Designing a minibinder against PTS Fru IIA

The target was PTS Fru IIA from Lactobacillales, a fructose-type IIA component of the bacterial sugar phosphotransferase system. Its binding site was a largely hydrophobic surface formed by a helix and the neighboring loops and strand, bordered by polar and charged residues.

Target sequence, which may be one domain of the protein: MIANYLTAHQIQFCPSVATWQAAIQLAAQPLLQNQTINSQYIDAIIQNVYTNGNYFILLPEIAMAHARPENGSLKNGMSFLKLTQAVFFPHQTPVKIIFVIAGENNAAHLQLIEALADFFSNATLTDQLLSVSNKKDLLHLIEQF

Starting sequence of the 65-residue minibinder: MTKEEFFERLKELSKGNKEQLRLVEKYEKEFDENPIFVLNILVFIMVFFNITSPEEVKEYVKEFQ

Predicted structure:
């Protein structure tokens, strides 16, 4: 199911970014560029970290960044950013992988969250995700799920 | 709080949203296999819907770890 939302255009590999806010902005750019989200959605994701802490870092080094659909999620979509060098979220929490999740409504949001959660519940797939270094291998991995 | 009390509370908080209730019930069944991950997912869902205080749910997660 996540393979339906995560195509080559939504996948980025980058050596590093300076700040966790820049990491979120970079991860979200494909969704901004294709009008899946607006810039207010990116602001809302960043505000969620300030308000609620690192709640969307569900596994070591992996974040599932999102905000409420009414804060600028226009269509259903997902993006992926993997950094070679970890960026530090508040409380010195290292992150290398950022998914951005956008659903056009609450039900769509929950379905995307569920699909990723089911992926992450498999420790073998999660370990393979942390080792992936290019778009081809990532696409192959998510198609096996 | 006990596992049963925690999930009963989450189901009560979720009764106004069929999809959210379905996910709470799904992850309740998966809890024993992977309890820390299930608790993290449930915190994630509850914060997303602004249904309960994240601190209350995080306190339960800490007690379980």
């Amino acid at each position: 199911m996540i393979a339906n939302y995560l195509t080559a255009h939504q996948i980025q590999f980058c050596p590093s970014v300076a700040t966790w806010q820049a990491a979120i902005q970079l991860a979200a750019q494909p969704l901004l560029q294709n009008q899946t989200i607006n810039s207010q959605y990116i602001d809302a994701i960043i505000q969620n970290v300030y308000t609620n802490g690192n709640y969307f870092i569900l596994l070591p080094e992996i974040a599932m960044a999102h905000a409420r659909p009414e804060n600028g999620s226009l269509k259903n979509g997902m993006s992926f950013l993997k950094l070679t060098q970890a960026v530090f979220f508040p409380h010195q929490t290292p992150v290398k992988i950022i998914f951005v999740i956008a659903g056009e409504n609450n039900a769509a949001h929950l379905q995307l969250i569920e699909a990723l959660a089911d992926f992450f519940s498999n420790a073998t797939l999660t370990d393979q995700l942390l080792s992936v270094s290019n778009k081809k291998d990532l696409l192959h991995l998510i198609e096996q799920f | 709080m006990t596992k049963e009390e925690f999930f009963e509370r989450l189901k009560e908080l979720s009764k106004g949203n069929k999809e959210q209730l379905r996910l709470v019930e799904k992850y309740e069944k998966e809890f024993d296999e992977n309890p820390i991950f299930v608790l993290n997912i449930l915190v994630f869902i509850m914060v997303f819907f602004n249904i309960t205080s994240p601190e209350e749910v995080k306190e339960y997660v800490k007690e379980f770890q």

The binder's third helix lay across the site, with Phe37, Phe44 and Phe48 reaching toward the target's Phe120, Met64 and His66, respectively. From its second helix, Arg22 and Lys26 formed salt bridges to an acidic edge made by target Glu114 and Asp118. A script chose the changes, and each candidate was compared with its parent, the best design up to that point. All structures and effects on binding were computed, and none was tested by experiment.

The first candidate carried Asn40→Ile in the third helix, where the asparagine hydrogen-bonded to the backbone of target Leu58. It was predicted to bind more weakly. Ile40 rested against target Leu58, Met64 and Ala117, but the binder shifted and its Arg22 lost the salt bridge to target Glu114. The added nonpolar contact apparently did not make up for the lost polar interactions.

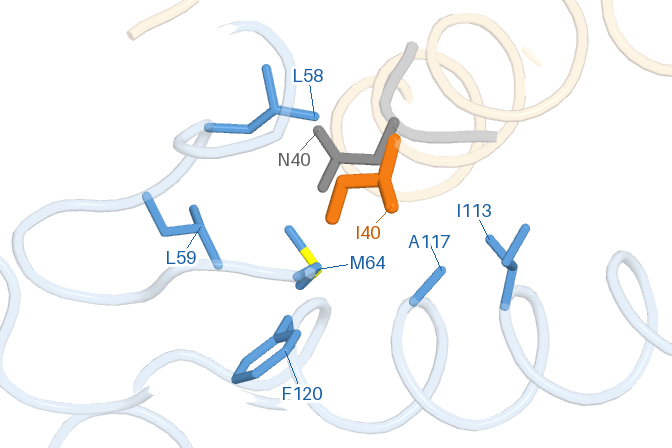
Asn40→Ile, with the old binder laid onto the new pose, the old side chain in gray, the new one in orange, and target residues including Leu58, Met64 and Ala117 in blue. In every panel, a dashed line is a polar contact in that particular model; only those that persist from model to model count as bonds in the text.

Phe49→Asn replaced a third-helix ring that lay against target Asn106 and Leu110. The calculation favored it, and it became the parent. Asn49 hydrogen-bonded to target Asn106, as did the binder's loop residue Asn17. An amide can both donate and accept hydrogen bonds, so it probably suited this polar rim better than a phenyl ring.

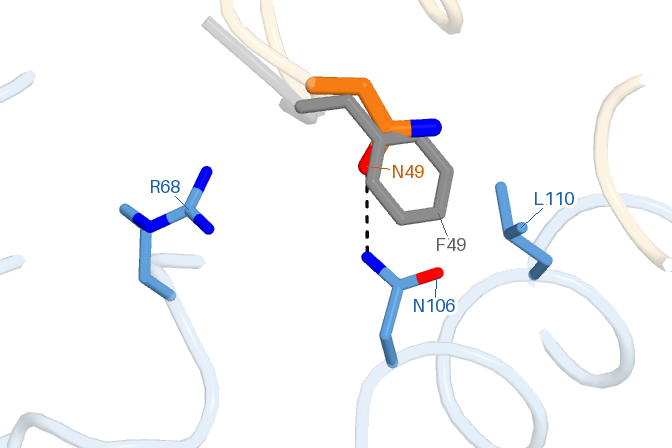
Phe49→Asn beside target Arg68, Asn106 and Leu110.

Next came Glu19→Asn/Tyr27→Asn/Asn49→Glu. In the second helix, Glu19 touched target Leu110 and sat near the like charge of Glu114, while Tyr27 grazed target Glu114, Ala117 and Asp118. Asn49 held the new bond to target Asn106. Predicted binding was far weaker, and the model could not place the binder reliably. Disturbing that bond may have contributed, although no change was isolated.

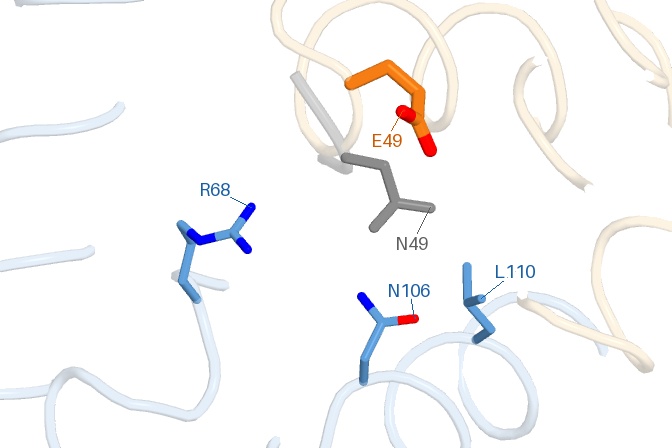
Asn49→Glu laid onto the parent's pose, near target Arg68, Asn106 and Leu110.

Asn17→Phe/Leu23→Val/Asn34→Ile altered the loop residue bonded to target Asn106, a second-helix leucine resting on target Leu110 and Glu114, and another loop residue that just reached target Ser121. The result was a large predicted loss. No dependable bound arrangement emerged, perhaps because a hydrogen bond was removed and a packing side chain shortened together.

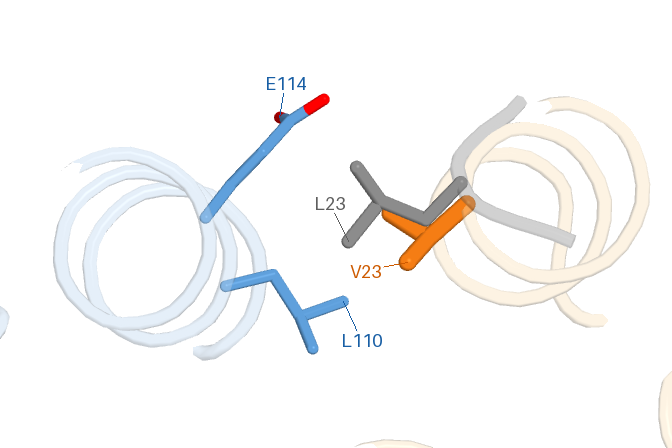
Leu23→Val with target Leu110 and Glu114.

Asn34→His changed only the loop residue at the fringe of target Ser121. Predicted binding was essentially unchanged, and the parent was kept. Histidine made the same faint contact, and although binder Phe37 lost touch with target Leu59, one polar side chain seemed able to stand in for the other.

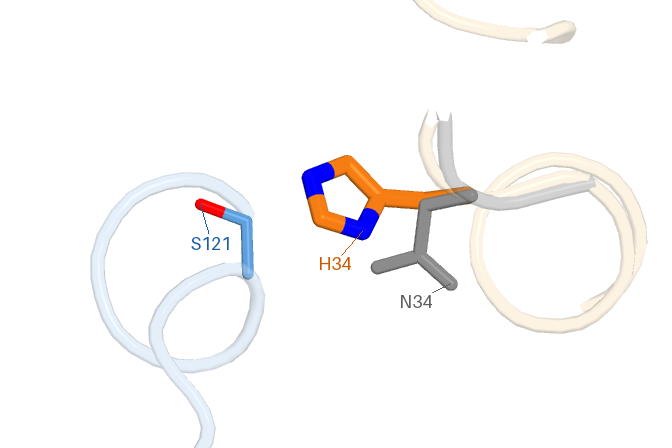
Asn34→His near target Ser121.

Asn34→Phe put a phenyl ring in place of the same asparagine beside target Ser121. This candidate was strongly disfavored by the calculation. Phe34 found no lasting partner on the target. Binder Asn40 gained contact with target Leu58, but Asn17 lost its bond to target Asn106, and Phe48 left target Pro69. The cost may therefore have been indirect, with a hydrophobic loop residue altering how the binder sat.

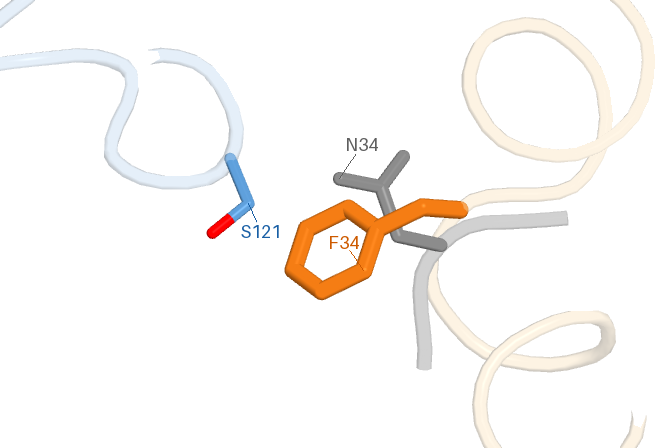
Asn34→Phe near target Ser121.

Asn49→Gly removed the side chain that bonded to target Asn106. By the model, this design was less likely to bind. Glycine only skimmed target Asn106 and Leu110, and new contacts elsewhere, including a hydrogen bond from binder Tyr27 to target Asp118, did not compensate. This suggested that the amide at position 49 was useful in itself, beyond being smaller than phenylalanine.

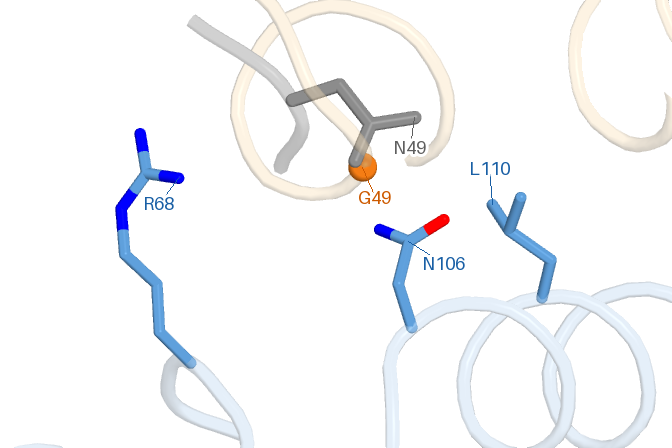
Asn49→Gly beside target Arg68, Asn106 and Leu110.

In Gln20→Arg/Lys26→Leu/Phe48→Asp, the second-helix glutamine had brushed target Leu110, and the lysine had paired with target Glu114 and Asp118. Phe48 had lain against target His66, Pro69, His109 and Leu110, with a backbone hydrogen bond to Arg68. The candidate was predicted to bind far more weakly and had no reliable placement. Lost salt bridges and a charge in a space suited to a ring were both plausible causes.

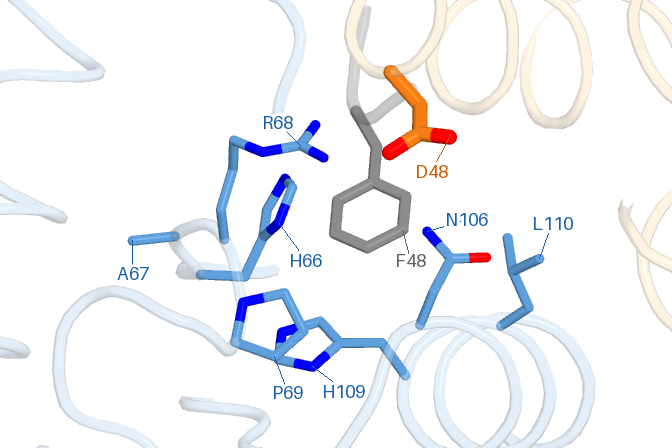
Phe48→Asp laid onto the parent's pose, among target His66, Arg68, Pro69 and His109.

Gln20→His/Leu23→Ala/Tyr27→Leu fell entirely in the second helix. Leu23 rested on target Leu110 and Glu114, while the other two residues made only glancing contact with that target helix. The calculation strongly disfavored the set and left the binding geometry uncertain. Trimming Leu23 may have removed useful packing.

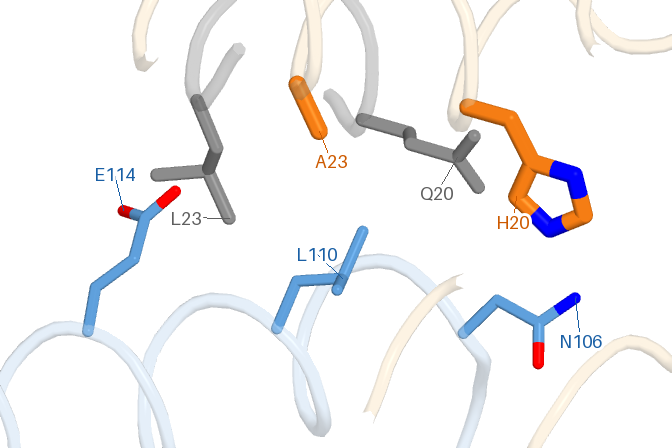
Leu23→Ala and Gln20→His with target Asn106, Leu110 and Glu114.

Gln20→Ile/Asn40→Leu/Phe44→Tyr replaced residues that lightly touched target Leu110 and Leu58, respectively, along with the central ring seated among target Tyr55, Phe56, Met64, His66 and Ile113. A large predicted loss followed. Leu40 met target Leu58 and Tyr44 hydrogen-bonded to target His66, but position 44 lost target Met64. Binder Asn17 also lost its bond to target Asn106, and Val47 its contact with target Asn52. The new interactions seemed to come at the expense of the wider fit.

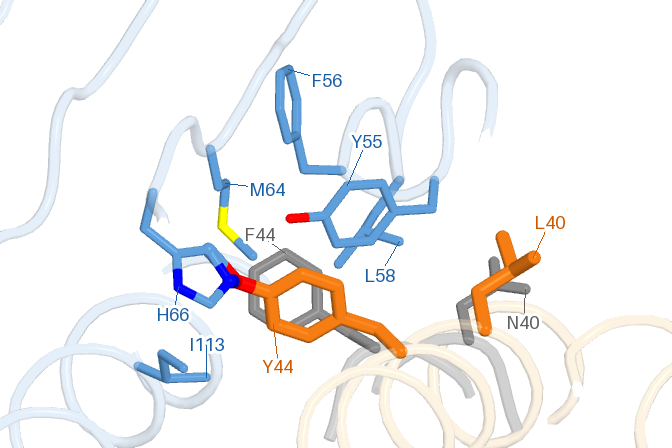
Phe44→Tyr and Asn40→Leu among target Tyr55, Phe56, Leu58, Met64 and His66.

Phe37→Ala cut back a ring that contacted target Leu58, Leu59, Ala117, Phe120 and Ser121. This change alone made predicted binding much weaker, and the model settled on no trustworthy complex. A methyl group was probably too small to cover this hydrophobic patch.

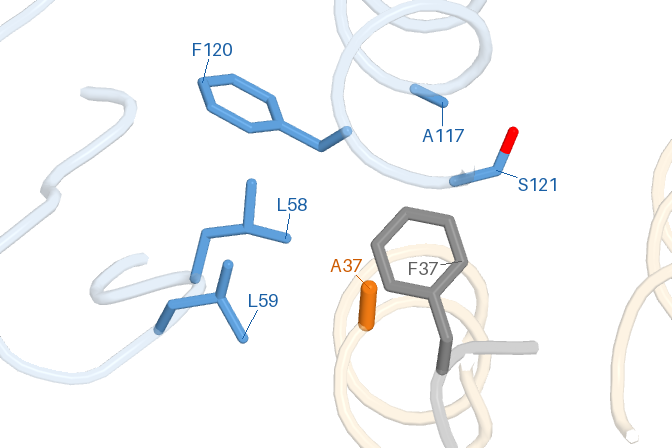
Phe37→Ala with target Leu58, Leu59, Ala117, Phe120 and Ser121.

Leu23→Gly/Phe37→Val/Phe44→Pro changed the side chains facing target Leu110, Phe120 and Met64, respectively. The model rated the candidate far less likely to bind and gave it no clear position on the target. Besides reducing nonpolar surface, glycine and proline tend to destabilize helices, so the binder's fold may have suffered too.

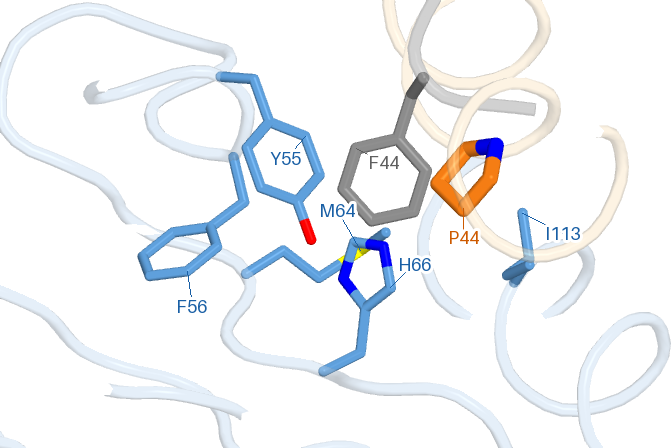
Phe44→Pro with target Tyr55, Phe56, Met64, His66 and Ile113.

Lys26→His/Phe44→Glu/Phe48→Tyr involved the lysine at the acidic edge and both rings flanking target His66. Predicted binding fell steeply, with no bound structure reliable enough to interpret. Burying a carboxylate at position 44 was a likely penalty, but its effect could not be separated from the other changes.

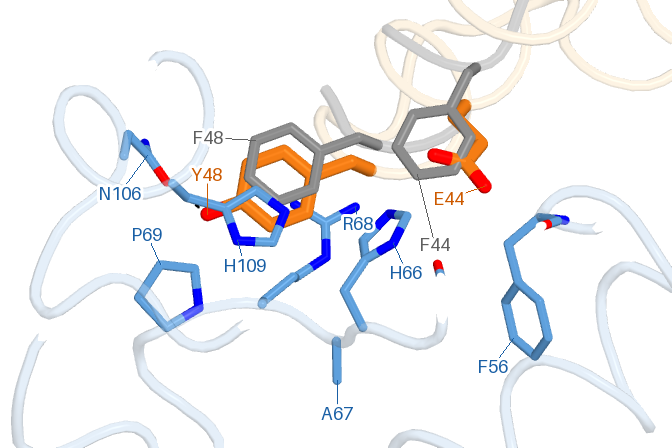
Phe48→Tyr and Phe44→Glu with target Phe56, Met64, His66, Pro69 and His109.

Phe37→Tyr/Phe44→Leu/Asn50→Gly replaced the rings facing target Phe120 and Met64, plus a loop residue in slight contact with target Arg68. The combination was strongly disfavored by the calculation. Tyr37 hydrogen-bonded to the backbone of target Ala117, Leu44 kept the central contacts except target Tyr55, and binder Asn17 lost its bond to target Asn106. These modest differences did not fully explain so large an effect.

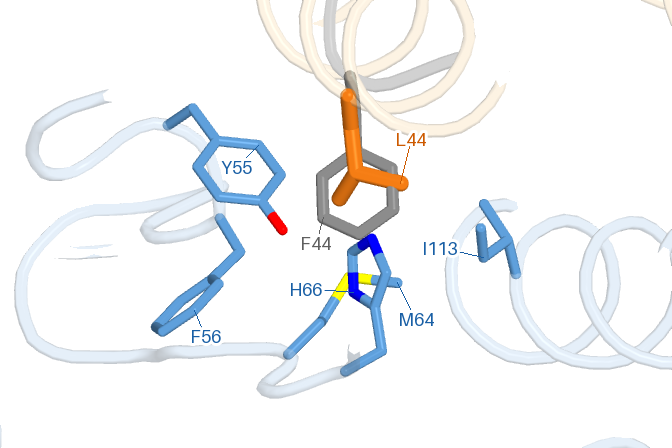
Phe44→Leu with target Tyr55, Phe56, Met64, His66 and Ile113.

Tyr27→Gln exchanged a residue that only grazed target Glu114, Ala117 and Asp118. It produced a large predicted loss, and the binder's placement became uncertain. Such light contacts did not account for the result, though the ring may have helped support the binder's own helices.

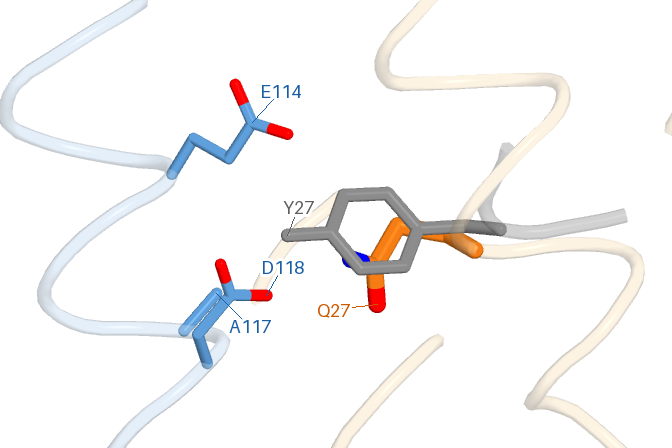
Tyr27→Gln near target Glu114, Ala117 and Asp118.

Asn40→Ile/Phe44→Tyr/Asn50→Asp changed the central ring beside target Met64 and two asparagines that marginally contacted target Leu58 and Arg68. This design was predicted to bind far more weakly, and no well-defined complex was obtained. Ile40 and Tyr44 had each appeared in a disfavored candidate before, but their shares here were unknown.

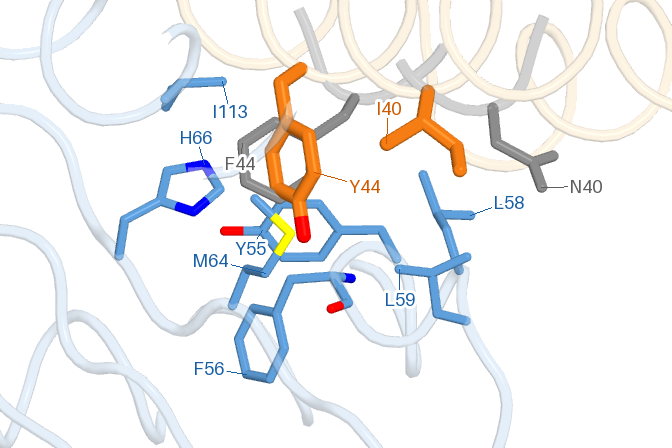
Phe44→Tyr and Asn40→Ile with target Tyr55, Phe56, Leu58, Met64 and His66.

Phe37→Leu/Ile41→Val/Phe44→Val ran along one face of the third helix. Phe37 covered the patch around target Leu59 and Phe120, Ile41 touched target Leu58 and Ala117, and Phe44 occupied the center. The candidate was predicted to bind more tightly and became the parent. Leu37 held target Leu59, Phe120 and Ser121, while Val41 retained target Ala117. Val44 kept all the ring's partners and added target Leu58, against which binder Asn40 also settled. Shrinking these side chains together may have let the helix seat more snugly, although no single change could be credited.

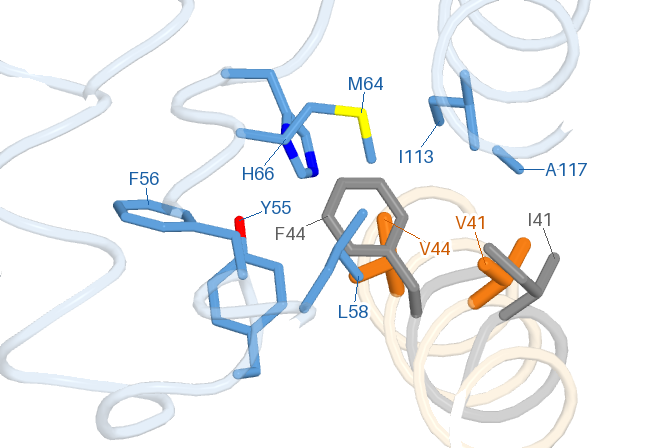
Phe44→Val and Ile41→Val with target Tyr55, Phe56, Leu58, Met64, Ile113 and Ala117.

On this parent, Asn17→Lys/Tyr27→Arg/Phe48→Trp replaced the loop partner of target Asn106, the tyrosine near the acidic edge, and the ring against target His66, Pro69 and His109. Predicted binding was much weaker. Arg27 formed a salt bridge with target Asp118, but Lys17 had no stable target contact, Trp48 lost target His66, and binder Val44 lost target Leu58 and Ile113. The missing hydrogen bond and poorer central packing may have outweighed the new charge pair.

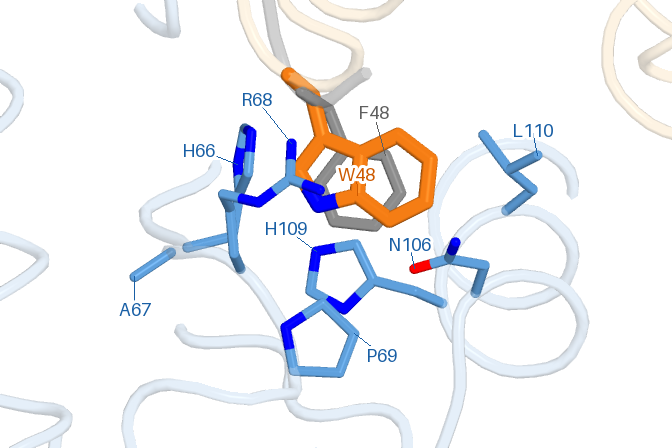
Phe48→Trp among target His66, Arg68, Pro69, His109 and Leu110.

Pro54→Val changed a fourth-helix residue with no consistent target contact. The calculation showed no clear preference, so the parent stayed. Valine likewise did not engage the target, which probably explained the neutral result, even though binder Phe48 lost contact with target His66.

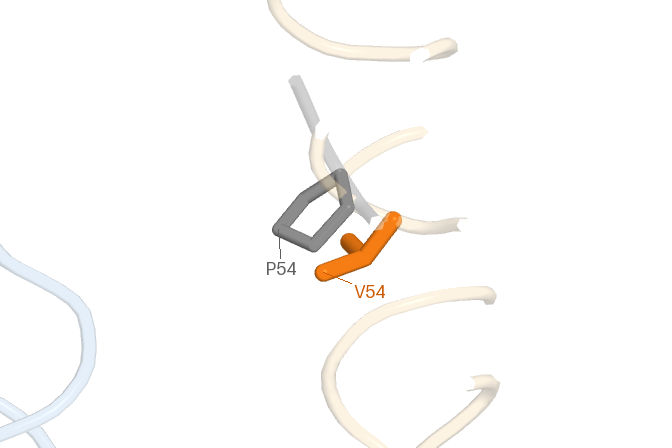
Pro54→Val, with no target residue close enough to be drawn.

The best design overall carried Phe37→Leu/Ile41→Val/Phe44→Val/Phe49→Asn. It was strongly favored over the starting design by the calculation, and its interface was modeled with confidence.

Final sequence: MTKEEFFERLKELSKGNKEQLRLVEKYEKEFDENPILVLNVLVVIMVFNNITSPEEVKEYVKEFQ

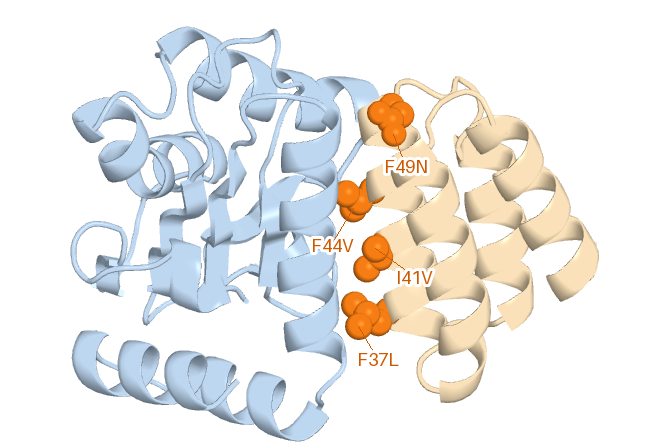
The final complex, with the target in pale blue, the binder in pale orange and the side chains that differ from the start as orange spheres.

For this target, the predictions favored a helix with a compact aliphatic face: Leu37 against target Leu59 and Phe120, Val41 against target Ala117, and Val44 in the center around target Phe56, Met64 and Ile113. These were favored as a set. The best design extended that face with Ile45 on target Leu110, Val47 on target Tyr55, and Phe48 between target His66 and His109. Around it, the predictions favored polar partners, with Asn17 and Asn49 bonding to target Asn106 and Asn40 to the backbone of target Leu58. The second helix retained Leu23 and Tyr27, along with the positive Arg22 and Lys26 facing the target's acidic edge.

Single changes argued against alanine at binder position 37, isoleucine at 40, glycine or phenylalanine at 49, phenylalanine at 34 and glutamine at 27. Acidic residues at 44 or 48, and glycine or proline at 23 and 44, respectively, were disfavored only in combinations, so that evidence was less direct. Added hydrogen bonds or salt bridges brought no predicted gain in candidates that also gave up a bond to target Asn106.